# Residue replacements in a minibinder against tetratricopeptide repeat protein 36-like

The target is tetratricopeptide repeat protein 36-like, from Bilateria.

Target sequence: MLLNPLSYDNSEDAQQAKELELQGVHSAEAGDIDSAISFFNKAVQVAPERASCYNNRAQALRLKGDVIGAFEDLNHAIELSGGRGKAACQAYTQRALINRLEGHDDEALSDFKMAACLGSAFARSQVVRMNPYAAMCNQMLSDVIGRLKAGEYQD

Starting binder: VSDDEDLSDDERRRRRRRRQERDQEEARLKAEIDRAKARIQRKMAKLAEAYEANGGPDGLDPDDVDELRRDIKDYDKYETELDLLLMPWS

Predicted starting complex, target first:
């Protein structure tokens, strides 16, 4: 509970949340995911409008197998950021990757396209790889056939 | 300095073990990616040879095309798992 709900309290809360977030990241980098989640939980309580905290907590929750919790946090990060900016780009990217692992390719492609629009070169490369599967196969065949005609394979 | 040696030593051991497990998973995924690449390359070379021998795609075995498609999906899955494992923190 904030002692003062005024703008000064919000600025202090943002600094507190950032410090907790950094501690959570350091714990996660050390392999201590349980401690990381605890720090991210505190960060979210201190600054519930800070989208990066939800992205980090989602990442830790997924590592612990809580995919549903990860999706909830990523959805919230996108809402808080208005679907724009660095935090939204990271949330779309992570949600896309999780959706790929879950077999939800249409949802993953949509999220990669959103992240690519926000400037992610990684997401753009993922859009190319996913669209269209047959074209990727044909392109690989064309490369091999072209190399055979050029004499690059002399087995 | 609250008995950091006792709790810190156990905590350090747990952190080293968890880090080793993460490093092993990263290495496992990289090895799976390399193996999938090798299978893709071999199957693409086989399909390219059949394509050239028949003067077009009519000589391609649909089962071979399906196997290549599955290997590409496996490669993409392992790369996705690795991307999630290595994803930077916000």

All structures and outcomes below are computed predictions of the binding interface, not measurements.

Trial 1. The binder receives E52V and W89L. Glu52 grazes target Leu148, while Trp89, in the C-terminal loop, lies against target Val25, Ala28, Phe40, Asn56, Gln59, Ala60 and Leu63. The variant ranks far lower than the start, which remains the working design. No reliable pose emerges. Leucine probably cannot fill the indole's broad, largely nonpolar site, although Val52 may contribute.

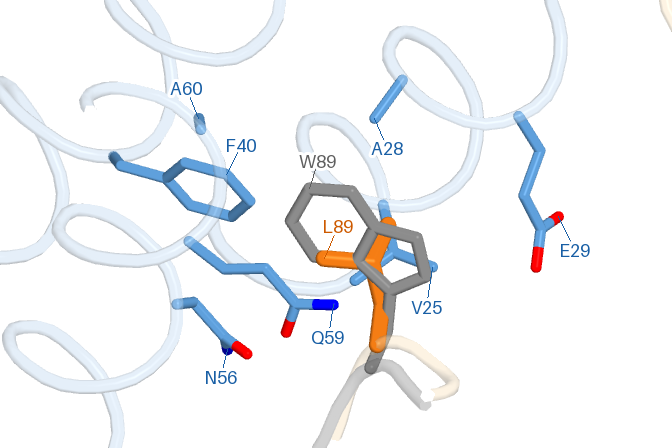
W89L near target Val25, Phe40 and Asn56, with the old side chain gray, the new one orange and target residues blue. Only one of the repeated predictions is pictured each time, with dashes for its possible hydrogen bonds; only those that persist from model to model count as bonds in the text.

Trial 2. R22A and E52D alter the binder's first helix, where Arg22 hydrogen-bonds to the backbone of target Ala28 and Glu52 brushes target Leu148. The ranking is essentially unchanged, and neither replacement is kept. Both new residues lack persistent contacts, suggesting that the original ones add little.

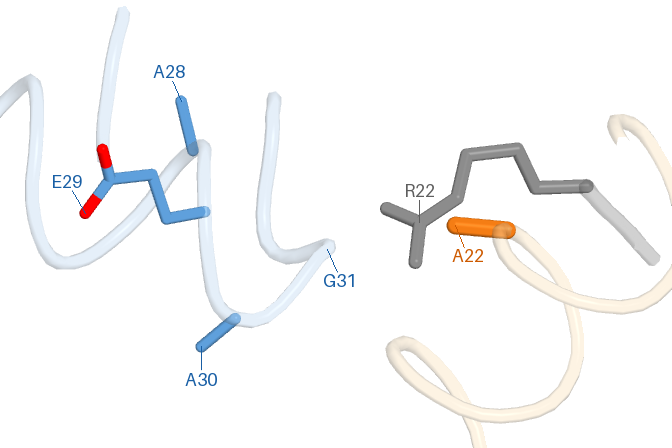
R22A beside target Ala28 to Gly31.

Trial 3. K73Y, D76Y and L84M fall in the second helix. Lys73 has no stable partner, Asp76 forms salt bridges with target Arg100 and Arg129, and Leu84 contacts target Arg62, Leu97, Ile98 and Leu101. This combination ranks lower. Tyr73 skims target Cys137, Tyr76 meets target Arg100, Tyr133 and Met136, and Met84 loses target Ile98. A poorer fit at 76 or 84 could be responsible.

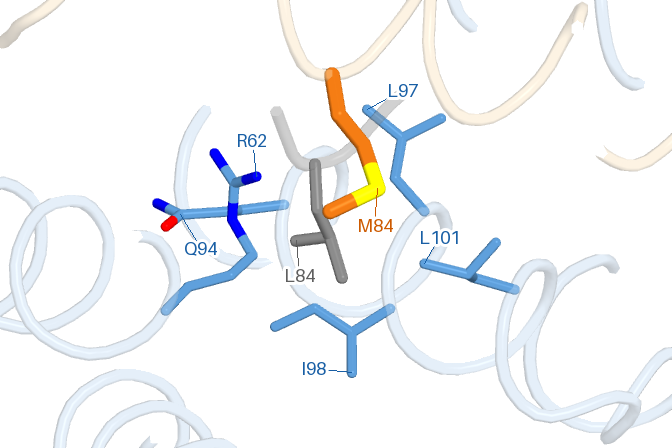
L84M with target Arg62, Leu97, Ile98 and Leu101.

Trial 4. R15A, R69Y and L84V replace a salt-bridge partner of target Asp32, an arginine without lasting contacts, and the leucine beside target Leu97. The result ranks lower. Ala15 still touches target Asp32, Tyr69 finds no partner, and Val84 loses target Ile98 but gains a backbone hydrogen bond with target Arg62. The pose moves, perhaps because valine is shorter and less suited to a helix.

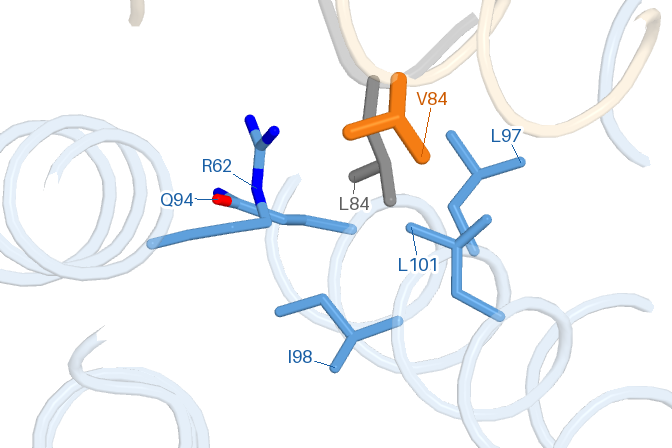
L84V with target Arg62, Leu97 and Ile98.

Trial 5. The replacements are R18Y, D66R and D76T. Arg18 touches target Gly31 and pairs with target Asp32, Asp66 is unengaged, and Asp76 pairs with target Arg100 and Arg129. Ranking higher, this variant becomes the working design. In a shifted pose, Tyr18 rests on target Ala30 and Gly31, Arg66 on target Tyr153, and Thr76 on target Arg100. The new packing apparently outweighs the lost salt bridges, though no single replacement can be credited.

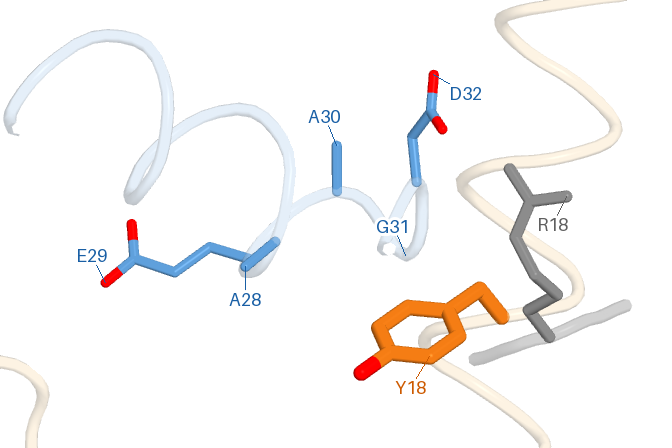
R18Y beside target Ala30, Gly31 and Asp32.

Trial 6. Y51F, R66Y and L84E come next. Tyr51 contacts target Gln139 and Met140 and hydrogen-bonds to target Asp143, Arg66 touches target Tyr153, and Leu84 now meets target Arg62 and Leu97. The design ranks far lower, and its placement is uncertain. Plausible causes include removing the Tyr51 hydroxyl and putting a carboxylate into a mostly hydrophobic patch.

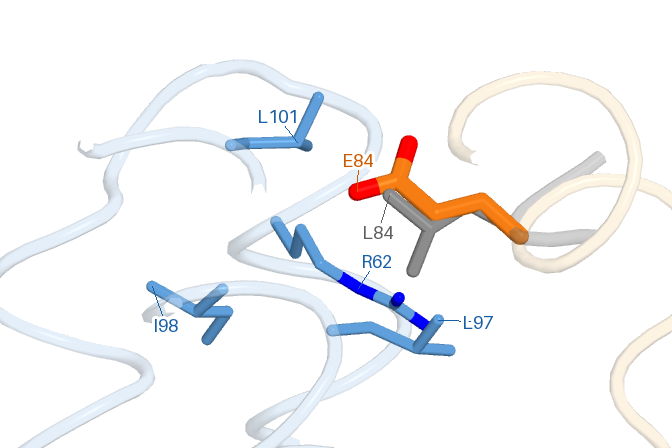
L84E near target Arg62, Leu97 and Ile98.

Trial 7. L84I and P88I change the leucine against target Arg62 and Leu97 and a loop proline that grazes target Gln59. The pair ranks far lower. Ile84 retains only target Leu97, Ile88 adds no contact, and the binder repositions. Branching close to the backbone may fit poorly at 84, or losing proline may loosen the loop carrying Trp89.

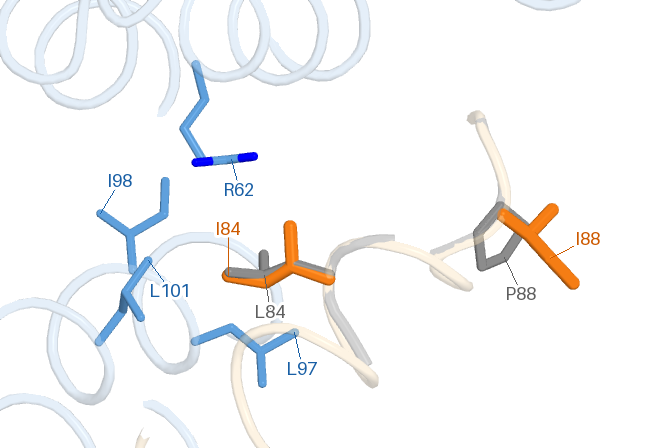
L84I and P88I with target Arg62 and Leu97.

Trial 8. R66Y and L84Y put tyrosines where arginine contacts target Tyr153 and leucine contacts target Arg62 and Leu97. A lower ranking follows. Tyr84 additionally reaches target Ile98 and hydrogen-bonds to target Gln94, but Tyr66 disengages and Tyr51 loses its bond to target Asp143. Those losses may outweigh the local gain.

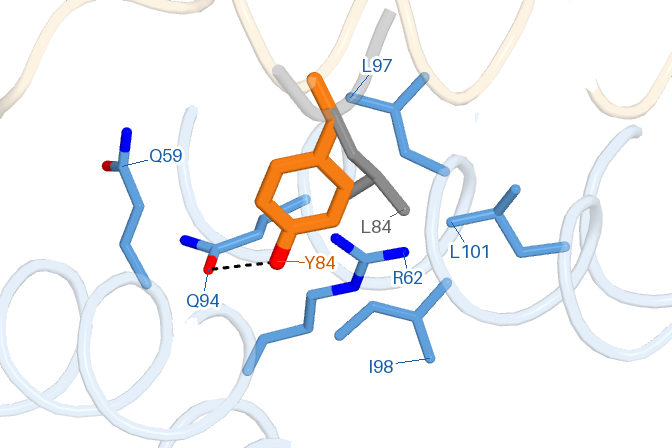
L84Y with target Arg62, Gln94, Leu97 and Ile98.

Trial 9. E79D and E81L replace second-helix glutamates, which respectively pair with target Arg129 and lean on target Leu101. The variant ranks about level, so the working design stands. Asp79 bridges both target Arg100 and Arg129, and Leu81 keeps the existing contact. Each seems able to do its predecessor's job.

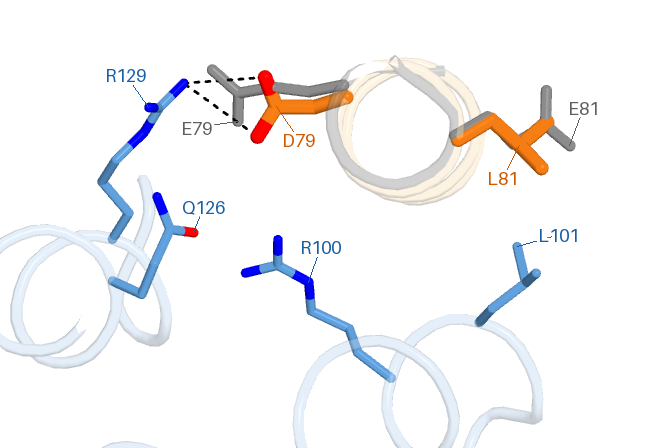
E79D and E81L with target Arg100, Leu101 and Arg129.

Trial 10. L60A, in the connecting loop, and L68K, in the second helix, remove leucines that only brush target Val144 and Met136, respectively. This design ranks lower. Ala60 makes no lasting contact, Lys68 meets target Cys137 and Leu141, and the pose changes. Lysine may suit those nonpolar neighbors poorly, or the leucines may support the binder's own fold.

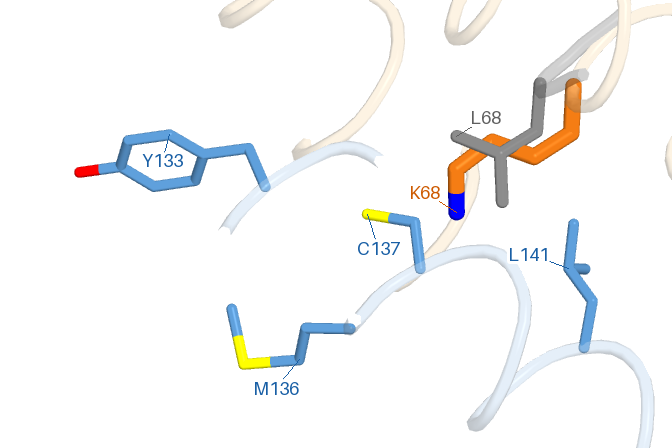
L68K with target Met136, Cys137 and Leu141.

Trial 11. R15K, Y18F and L84P are combined. Arg15 touches target Ala30, Tyr18 covers target Ala30 and Gly31, and Leu84 adjoins target Arg62 and Leu97. The variant ranks far lower and has no dependable pose. Since the first two replacements are conservative, suspicion falls on proline, which lacks the amide hydrogen a helix uses.

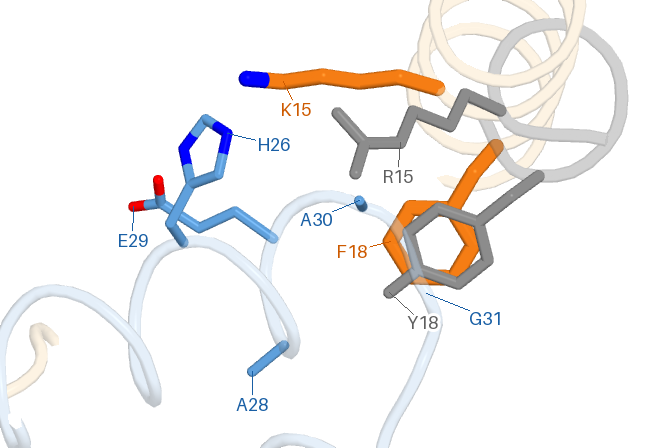
Y18F and R15K beside target Ala30 and Gly31.

Trial 12. L84M, M87Q and S90T alter the binder's C-terminal end. Leu84 contacts target Arg62 and Leu97, Met87 touches target Gln94, and Ser90 hydrogen-bonds to target Gln90. The set ranks lower. Met84 adds target Ile98 and Leu101, Gln87 moves to target Leu97, and Thr90 trades its bond with target Gln90 for another with target Asn56. An accompanying shift separates binder Val1 and Arg14 from the target, possibly explaining the decline.

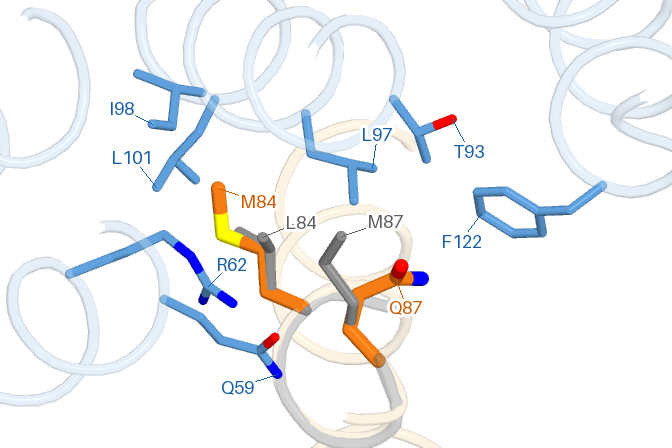
L84M and M87Q with target Gln59, Arg62 and Leu97.

Trial 13. A48Q, in the first helix, and R69E, in the second, replace residues resting on target Met140 and Leu148, respectively. The pair ranks higher and is carried forward. Both contacts persist, Gln48 adds a hydrogen bond to target Asn138, and Arg66 gains one to the backbone of target Tyr153. Binder Val65 also meets target Leu148. Closer engagement of the target's C-terminal region is a likely explanation, though neither replacement is tested alone.

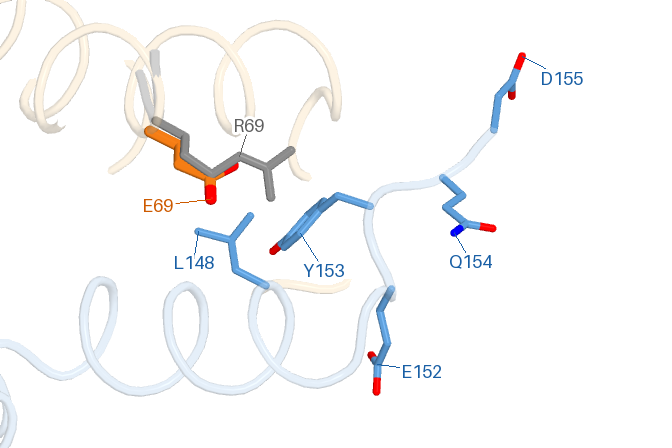
R69E near target Leu148 and Tyr153.

Trial 14. P57M and L84F replace a loop proline against target Asp143 and Arg147 and the leucine against target Arg62 and Leu97. The outcome is a lower rank. Phe84 extends to target Ile98 and Leu101, but Met57 disengages and Tyr51 loses some packing. Proline's rigidity may help seat this part of the binder.

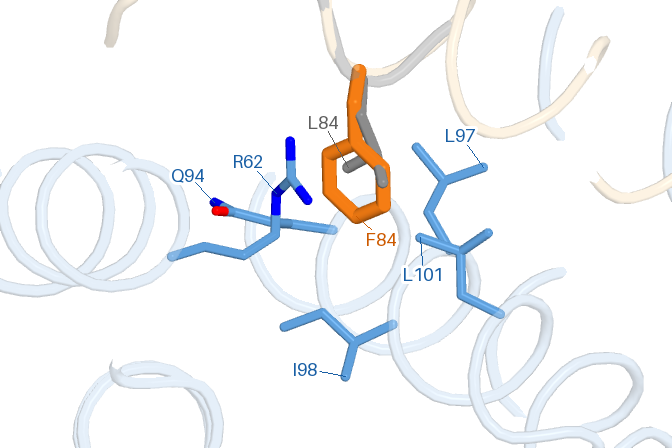
L84F with target Arg62, Leu97, Ile98 and Leu101.

Trial 15. The edits are Q48L, T76Q and L84N. Gln48 engages target Asn138 and Met140, Thr76 touches target Arg100, and Leu84 sits by target Arg62 and Leu97. The design ranks far lower, with no credible pose. Leucine cannot supply the side-chain hydrogen bond at 48, and polar asparagine probably mismatches the patch around 84.

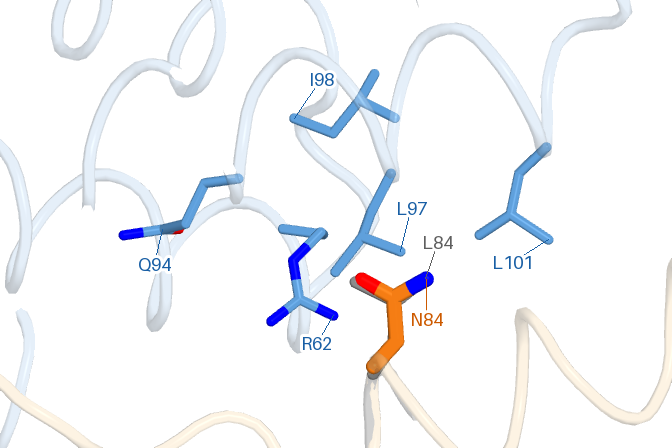
L84N near target Arg62, Leu97 and Ile98.

Trial 16. Q48I, Y51N and T80Q are introduced together. Gln48 and Tyr51 flank target Met140 and hydrogen-bond to target Asn138 and Asp143, respectively, while Thr80 contacts target Leu97, Arg100 and Leu101. This variant ranks far lower. Ile48 merely grazes target Leu148, Asn51 detaches, Gln80 loses target Leu97, and the pose shifts. Losing the hold around target Met140 is the likeliest cause.

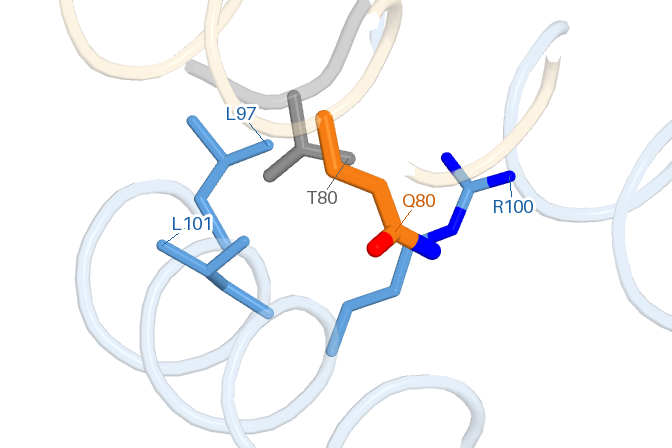
T80Q with target Leu97, Arg100 and Leu101.

Trial 17. V65I enlarges a second-helix residue touching target Val144, Leu148 and Tyr153, and K73R replaces a lysine with no steady partner. The rank hardly moves, and neither is adopted. Ile65 keeps the same neighbors and Arg73 stays free, consistent with tolerance for similar side chains.

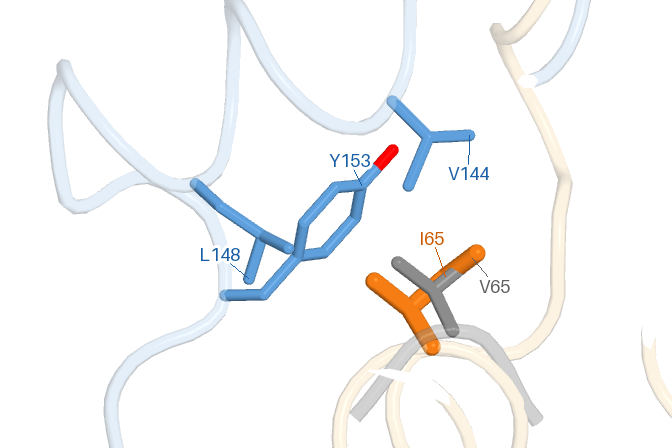
V65I with target Val144, Leu148 and Tyr153.

Trial 18. E69L replaces the glutamate against target Leu148, and K73R again changes the unengaged lysine. The two designs rank about equally, and the working design is retained. Leu69 adds target Tyr153, but Val65 loses packing and Arg66 its hydrogen bond, so the effects may cancel.

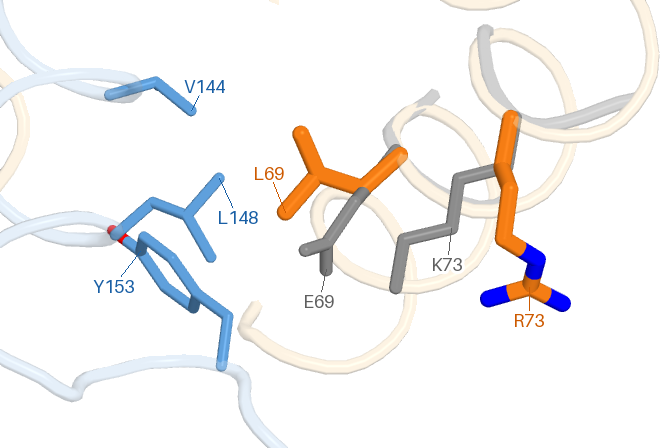
E69L and K73R near target Leu148 and Tyr153.

The best design is that of trial 13, carrying R18Y, A48Q, D66R, R69E and D76T. It ranks far higher than the start and has a confidently predicted interface.

Final binder: VSDDEDLSDDERRRRRRYRQERDQEEARLKAEIDRAKARIQRKMAKLQEAYEANGGPDGLDPDDVRELERDIKDYTKYETELDLLLMPWS

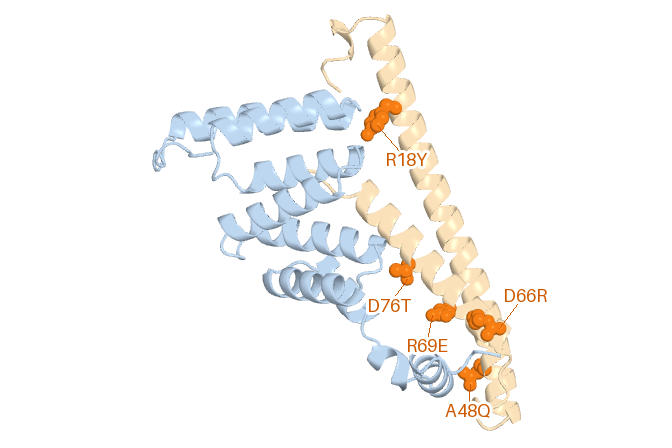
The final complex, with the target pale blue, the binder pale orange and side chains differing from the start as orange spheres.

The predictions favor a large aromatic at binder position 89, against target Val25, Phe40 and Leu63, and leucine at 84, against target Arg62 and Leu97. Every variant lacking Leu84 ranks lower, although each also carries other replacements. Around target Met140, they favor side chains that both pack and hydrogen-bond, namely Gln48 and Tyr51, with Pro57 nearby and a branched hydrophobe at 65 facing target Leu148. The preferred design also has Tyr18 over target Ala30 and Gly31, Arg66 by target Tyr153, threonines at 76 and 80 beside target Arg100, and an acid at 79 for target Arg129. Positions 69, 73 and 81 appear more tolerant.

The predictions argue against shrinking Trp89, placing polar residues or proline at 84, and removing the hydrogen-bonding groups at 48 and 51. Extra contacts from a bulkier side chain bring no predicted benefit here when other parts of the interface come loose.